# Side-chain replacements in a minibinder against a LytR/AlgR response regulator

The target is a LytR/AlgR family response regulator transcription factor from Bacteroidales, or possibly one domain of it.

Target sequence: MEEKLSLVITLPESLAGLPIRFEVNSGCRNIALNLESSTPIKKKYLLIWNQTDYLKVDDEDILWIKADGSYSCIHFRDGNKMMVSINLANIMKDLPQKKFMRIHRSYIVNVRNVESIAGNCVRMNGQYIPIGREYRKDFFEHFSFIGVRKNPL

Starting 70-residue minibinder: SPDPFLELVPNFETLEDVDRAIDTYRQVREAYEDGDLDAEDAARFVGQADRRLAALYRRREELIAELEAQ

Folding the sequences together gives this model.
Amino acid sequence: MEEKLSLVITLPESLAGLPIRFEVNSGCRNIALNLESSTPIKKKYLLIWNQTDYLKVDDEDILWIKADGSYSCIHFRDGNKMMVSINLANIMKDLPQKKFMRIHRSYIVNVRNVESIAGNCVRMNGQYIPIGREYRKDFFEHFSFIGVRKNPL
Amino acid sequence: SPDPFLELVPNFETLEDVDRAIDTYRQVREAYEDGDLDAEDAARFVGQADRRLAALYRRREELIAELEAQ
Repeated sequence: MEEKLSLVITLPESLAGLPIRFEVNSGCRNIALNLESSTPIKKKYLLIWNQTDYLKVDDEDILWIKADGSYSCIHFRDGNKMMVSINLANIMKDLPQKKFMRIHRSYIVNVRNVESIAGNCVRMNGQYIPIGREYRKDFFEHFSFIGVRKNPL
Repeated sequence: SPDPFLELVPNFETLEDVDRAIDTYRQVREAYEDGDLDAEDAARFVGQADRRLAALYRRREELIAELEAQ
């Protein structure tokens, strides 16, 4: 006697890793699929402490963040700069993880604003910034490469 | 491990493209020298950039010879 019915649900890659709960409604033959998610925000504002108040900043306006002694210097797209008394490791914890990457002991970059890559350097705003050895694997795994036929990392 | 971007040898057919590549790798070389990397890592990548530049200058000479033979 046939004893089983299989339901196969294929989730799109954008929903991978979300918790899934199944609910069976009493007295009916329906199965409800509920997804719990922290929906990705297409645009995210930051509140950055400047010693007196929080400055609202669109994260797309940040080019890179450079360590400068005991401070970090946030470089904006419009050419302005902001000094904050927070080291790069702590800033990195609070940034959108898929948008910003630490590539050097002294640099966090906004990946969206990387113009090109040559010789293990990123080019941003006409400047070349070297990618530190310990950051190279994670940085290059963030990208798909077209035309590279040699020795993948 | 080797730097795959420094080991790529682009196929350049014009002097303009070769000169643009030379300018790029001169700037990359400078970034390694000034980039606050450990000395052994910096020296290795400067050496790789210098080898790339040497190949680009040889390609440049080949293109000039080809143009002069026309």

The target site combines a strand surface formed by Ala118, Cys121, Tyr128 and Pro130, a loop at Gly119 and Asn120, and polar, largely basic surroundings that include His104, Arg105, Arg133, Arg136 and Arg149. Initially, binder helix 2 lies on the strands, while binder Asp36 and Asp41 form salt bridges with target Arg105 and Arg136, respectively.

All structures and binding outcomes here are computed predictions rather than measurements. Each mutant carries replacements in the binder and is built from, and compared with, the best design so far.

## 1. Tyr25→His, Tyr32→His, Gly35→Phe

Predicted binding is weaker with these replacements. Originally, binder Tyr25 grazes target Ala118 and Gly119, Tyr32 rests on target Cys121 and Pro130 and hydrogen-bonds to the Gly119 backbone, and the Gly35 backbone hydrogen-bonds to target His104. The mutant cannot be placed reliably, and no single cause is identifiable.

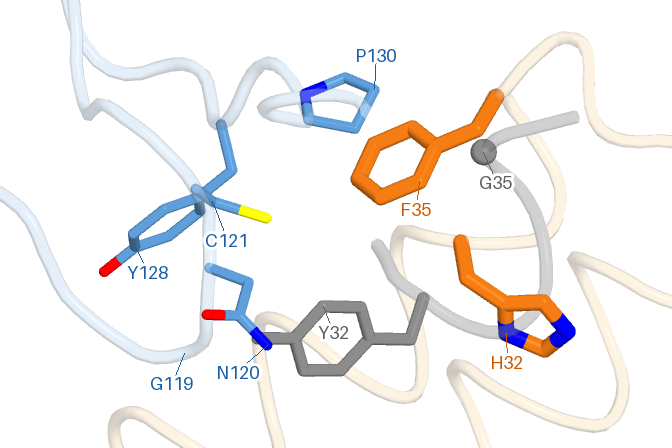
Gly35→Phe and Tyr32→His, with old side chains in gray, new ones in orange and target residues, including Gly119, Cys121 and Pro130, in blue. Each close-up shows one of several predicted models, with close polar atoms joined by dashes; the text goes by what most predictions agree on, which may be fewer bonds.

## 2. Thr24→Leu, Val28→Ala, Asp38→Ser

This mutant is less likely to bind, by the model, and its position is uncertain. In the parent, binder Thr24 touches target Tyr128, Val28 sits against target Ala118, Cys121 and Tyr128, and Asp38 just reaches target Arg133. Shortening Val28 may remove useful nonpolar contact, although its effect is not isolated.

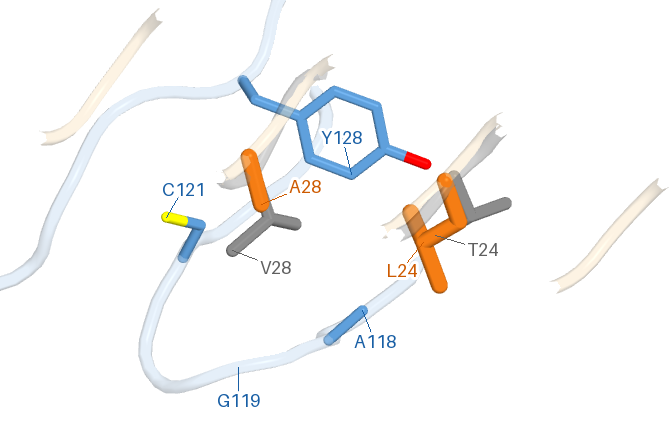
Val28→Ala and Thr24→Leu, overlaid on the earlier pose, with target Ala118, Cys121 and Tyr128.

## 3. Leu6→Asn

Leu6→Asn leaves predicted binding about the same and is not retained. Neither side chain at this helix 1 position makes lasting contact with the target. Contacts gained elsewhere, including a salt bridge from binder Asp38 to target Arg133, bring no clear benefit.

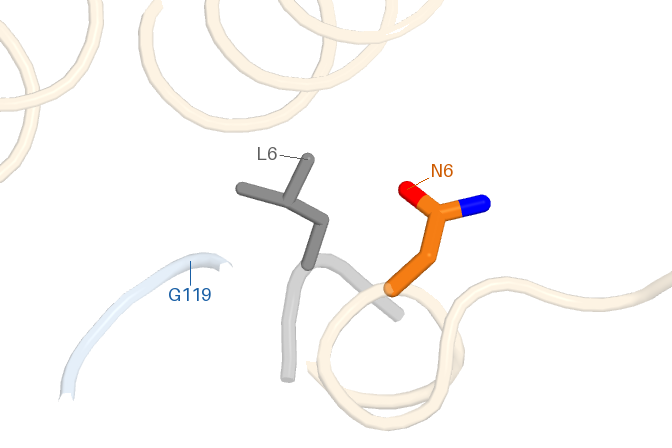
Leu6→Asn, with target Gly119.

## 4. Asp3→Pro, Gln27→Leu, Phe45→Arg

Together these replacements weaken predicted binding. Binder Asp3 has no persistent contact, whereas Gln27 lies against target Tyr128 and Phe45 against target Arg136. An arginine at position 45 might repel that target arginine, but no dependable complex is available to support this inference.

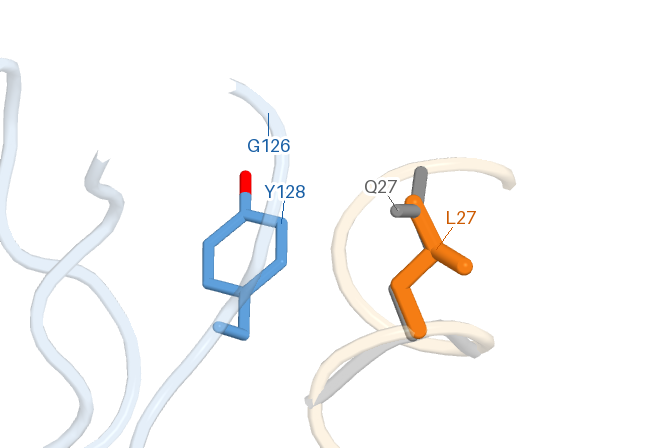
Gln27→Leu, overlaid on the earlier pose, with target Gly126 and Tyr128.

## 5. Asp41→Gln

With Asp41→Gln, predicted binding is essentially unchanged, and the aspartate stays. This helix 3 position gives up its salt bridge to target Arg136, while the glutamine leans on target Arg133 and hydrogen-bonds to its backbone. The new interactions may offset the lost charge pair.

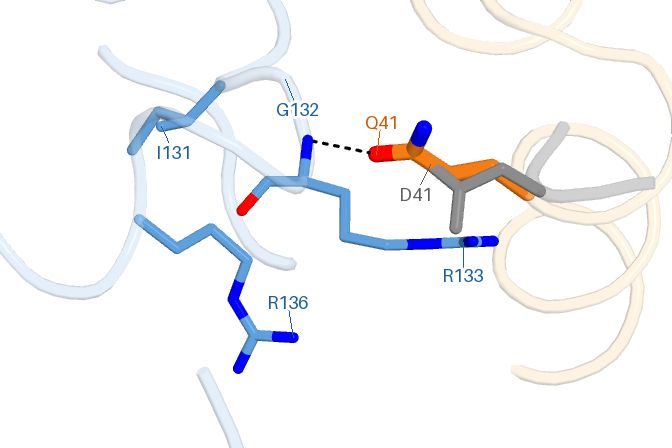
Asp41→Gln, with target Arg133 and Arg136.

## 6. Val28→Trp

Val28→Trp makes the design less likely to bind, by the model. Valine fits against target Ala118, Cys121 and Tyr128, whereas the mutant has no well-defined placement. The much larger indole ring probably keeps helix 2 from settling onto the strands.

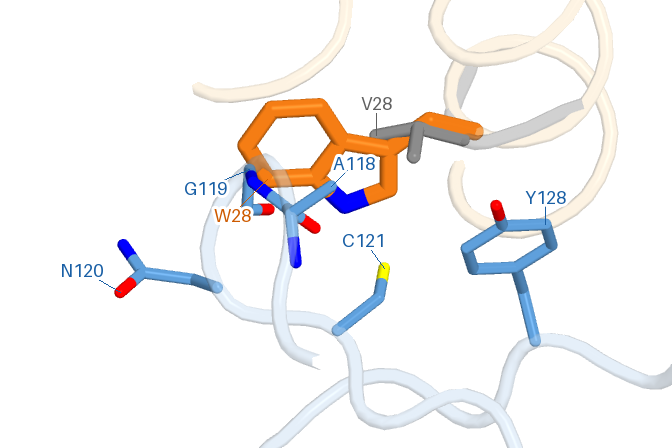
Val28→Trp, overlaid on the earlier pose, with target Ala118, Cys121 and Tyr128.

## 7. Thr24→Met, Val28→Gln, Arg44→Gln

Predicted binding is weaker for this combination, and the complex is uncertain. Binder Thr24 and Val28 originally touch target Tyr128, and Arg44 sits near the like-charged target Arg136. Any relief from removing that charge seems outweighed, perhaps by placing a polar amide in the nonpolar contact at position 28.

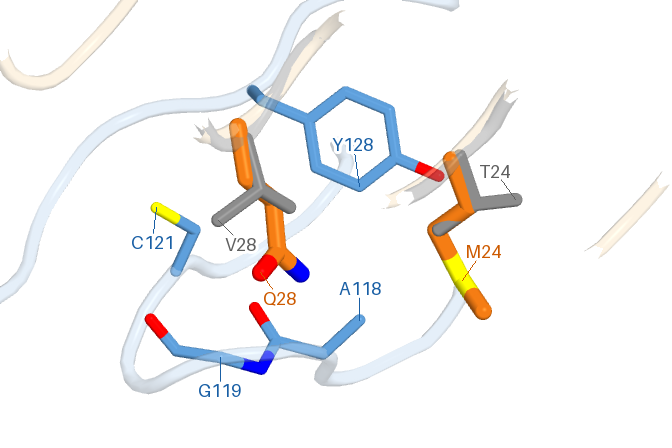
Val28→Gln and Thr24→Met, overlaid on the earlier pose, with target Ala118, Cys121 and Tyr128.

## 8. Leu8→Ile, Tyr25→Trp, Asp34→His

Predicted binding is far stronger, and this mutant becomes the best design so far. Binder Trp25 lies against target Ala118 and Gly119, which tyrosine only brushes. Position 8 trades a faint contact with target Lys150 for packing against Arg149, while position 34 remains without a steady partner.

Elsewhere, binder Tyr32 moves its hydrogen bond from the backbone of target Gly119 to that of Asn120, binder Asp38 pairs with target Arg133, and binder Val28 loses some packing. A broad indole plausibly suits the surface left open by small target residues, but the three replacements are not tested separately.

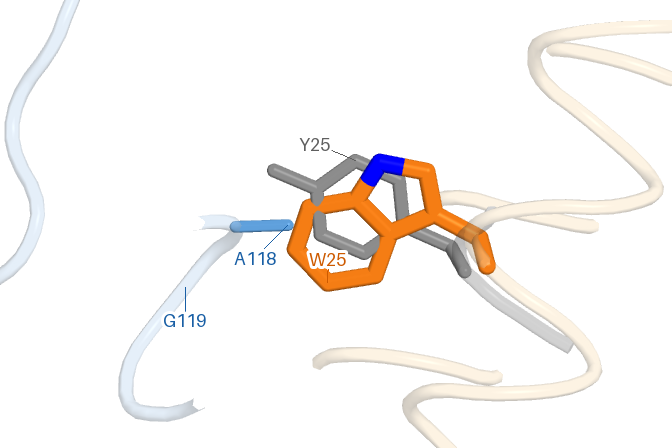
Tyr25→Trp, with target Ala118 and Gly119.

## 9. Leu37→Met

Leu37→Met makes predicted binding far weaker. Both side chains at this binder loop position touch target Pro130, so the contacts do not explain the loss. Branched leucine may simply fit better than the longer, more flexible methionine.

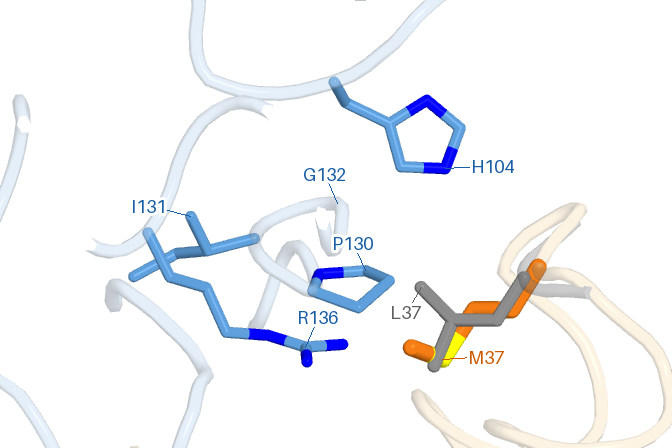
Leu37→Met, with target His104, Pro130 and Arg136.

## 10. Gly47→Ala

Gly47→Ala has no appreciable effect on predicted binding and is not kept here. Alanine generally favors helices more than glycine does, but neither residue at this helix 3 position engages the target consistently.

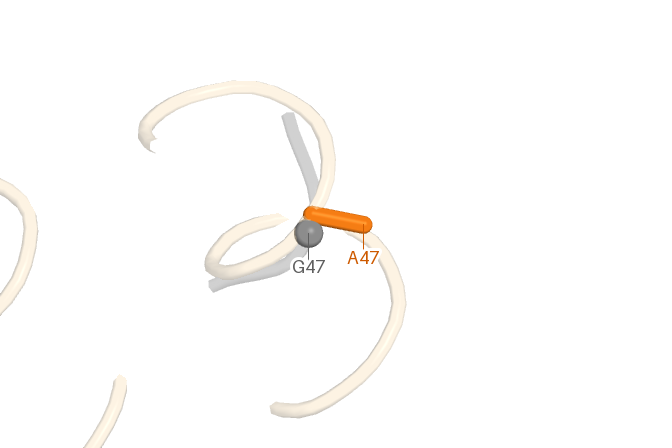
Gly47→Ala, with no target residue near enough to be drawn.

## 11. Ala31→Glu, Leu37→Glu, Glu40→Lys

By the model, this mutant is far less likely to bind and has no reliable placement. In the parent, binder Ala31 and Leu37 touch target Tyr128 and Pro130, respectively, and binder Glu40 forms a salt bridge with target Arg133. Putting charges into nonpolar contacts and reversing a complementary charge could each contribute.

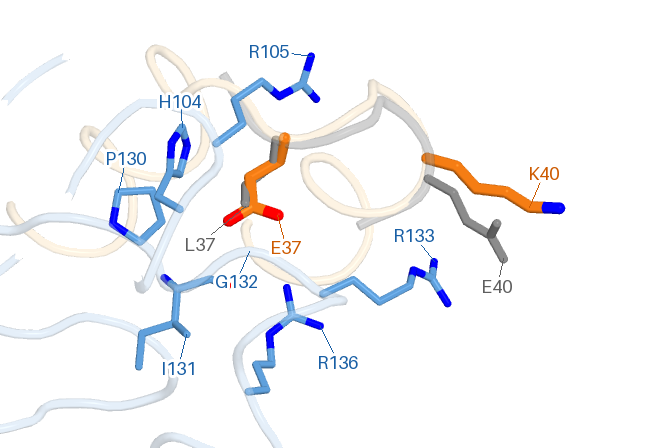
Leu37→Glu and Glu40→Lys, overlaid on the earlier pose, with target Pro130 and Arg133.

## 12. Phe45→Glu

Phe45→Glu strengthens predicted binding and is carried forward. Phenylalanine rests on target Asn120 and Arg136, whereas glutamate forms a salt bridge with that arginine. Binder Arg44 is no longer close to target Arg136, binder Tyr32 regains target Pro130, and binder Asp36 hydrogen-bonds to target Ser106. Better local charge matching may contribute, even though binder Asp38 and Asp41 lose salt bridges.

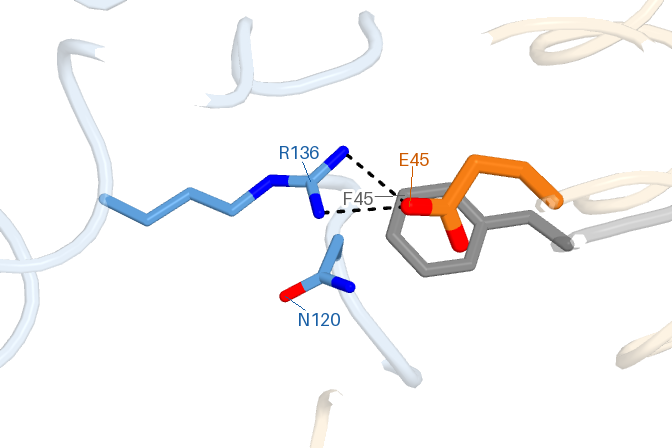
Phe45→Glu, with target Asn120 and Arg136.

## 13. Thr24→Trp, Asp36→Glu, Glu45→Tyr

These replacements give far weaker predicted binding and an ill-defined complex. Beforehand, binder Asp36 engages target His104, Arg105 and Ser106, Glu45 pairs with target Arg136, and Thr24 skims target Ala118 and Tyr128. A longer acid at position 36 could disturb that polar network, although added bulk at 24 or 45 may also matter.

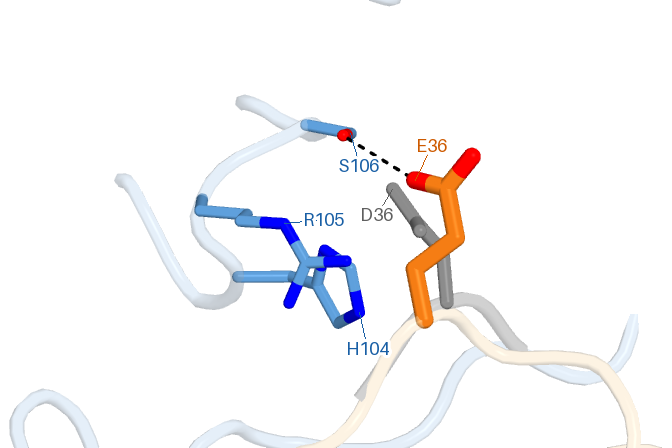
Asp36→Glu, with target His104, Arg105 and Ser106.

## 14. Asp3→Tyr, Val28→Ile, Glu45→Met

The model rates this mutant far less likely to bind. Binder Tyr3 newly reaches target Phe140 and Ile28 adds contact with target Ala118, but Met45 gives up the salt bridge to target Arg136. The binder shifts, separating its Trp25 from target Ala118 and its Tyr32 from target Asn120. Extra bulk at position 28 may displace helix 2, and salt bridges regained elsewhere apparently do not compensate.

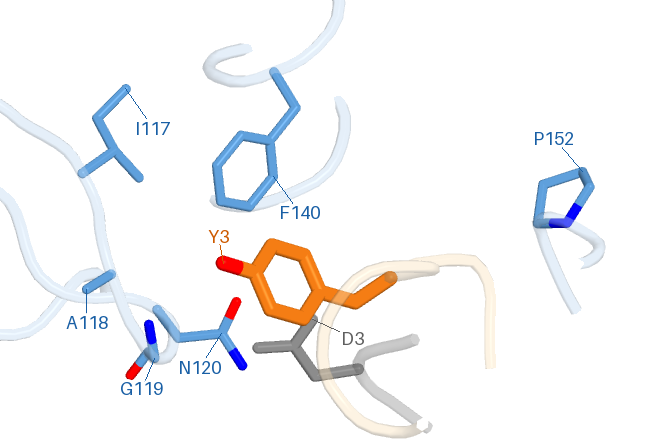
Asp3→Tyr, with target Ile117, Phe140 and Pro152.

## 15. Asp3→Ala, Tyr32→His, Gly35→Leu

Predicted binding stays about level, so the mutant is not adopted. Binder His32 preserves tyrosine's packing but hydrogen-bonds to the backbone of target Gly119 instead of Asn120. Binder Leu35 keeps its backbone bond to target His104 and adds contact with Pro130, while position 3 remains unengaged. As the binder shifts, its Val28 gains contacts and its Trp25 and Asp36 lose some, changes that may cancel.

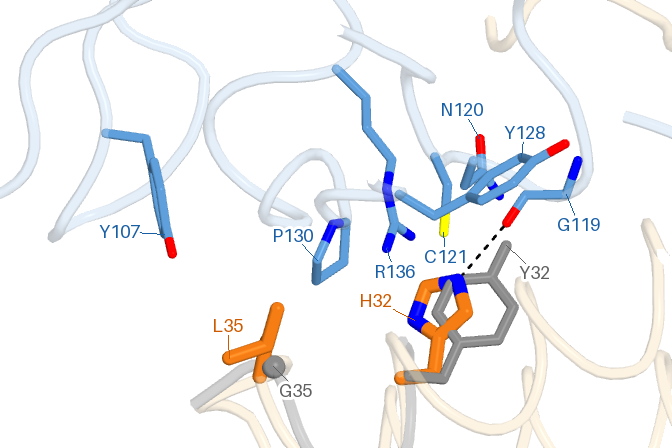
Tyr32→His and Gly35→Leu, with target Gly119, Asn120, Cys121 and Pro130.

## 16. Pro10→Leu, Glu45→Leu, Gly47→Ala

Predicted binding is stronger, making this the best design so far. Binder positions 10 and 47 lack steady target contacts before and after, and Leu45 only grazes target Asn120 and Arg136. The binder shifts, and its Asp41 takes over from Glu45 in pairing with target Arg136, although binder Arg44 again approaches that arginine.

The contacts do not readily explain the gain. All three new residues favor helices and might stabilize the fold, but Gly47→Ala alone is neutral in mutant 10.

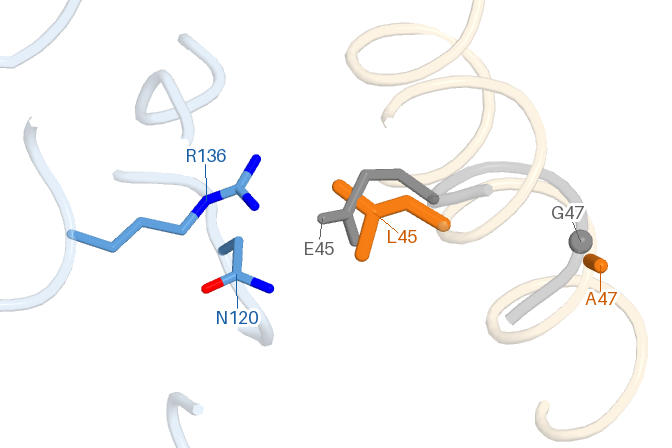
Glu45→Leu and Gly47→Ala, with target Asn120 and Arg136.

## 17. Pro4→Arg, Ile8→Asp, Leu37→Glu

With these replacements, predicted binding is far weaker. Binder Arg4 largely loses proline's packing against target Arg149 and Asn151, while Asp8 turns a marginal contact with target Arg149 into a salt bridge. Binder Glu37 leaves target Pro130 for His104 and Arg105, and binder Asp36 loses its bonds to both. The new charge pairs appear not to repay the interactions lost.

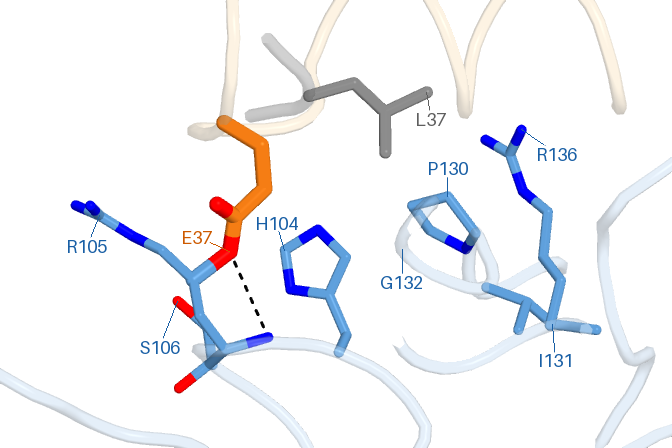
Leu37→Glu, with target His104, Arg105 and Pro130.

## Final design and interface preferences

The best design overall is mutant 16, with far stronger predicted binding than the start and a confidently modelled interface. Relative to the start, it carries Leu8→Ile, Pro10→Leu, Tyr25→Trp, Asp34→His, Phe45→Leu and Gly47→Ala.

Final sequence: SPDPFLEIVLNFETLEDVDRAIDTWRQVREAYEHGDLDAEDAARLVAQADRRLAALYRRREELIAELEAQ

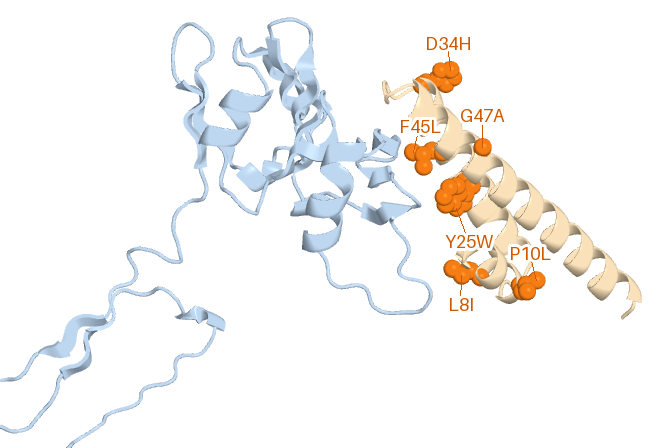
The final complex, with the target in pale blue, the binder in pale orange and side chains that differ from the start as orange spheres.

The predictions favor a closely fitted helix 2. Binder Trp25 covers target Ala118 and Gly119, while binder Gln27, Val28 and Ala31 meet target Tyr128. Valine is preferred at position 28, since every mutant altering it fares worse, though only tryptophan is tested alone. Position 32 suits a ring that can hydrogen-bond to the target loop backbone, with histidine tolerated in one of two combinations.

In the following binder loop, the predictions favor Asp36 facing target His104 and Arg105, and Leu37 against target Pro130. Helix 3 appears to benefit from an acid near target Arg136, supplied by binder position 41 or 45, and may gain from helix-favoring residues.

The changes to avoid are added bulk at binder position 28, methionine or glutamate at 37, and probably additional positive charge facing the target arginines. An extra salt bridge does not ensure stronger predicted binding, particularly when it displaces existing packing.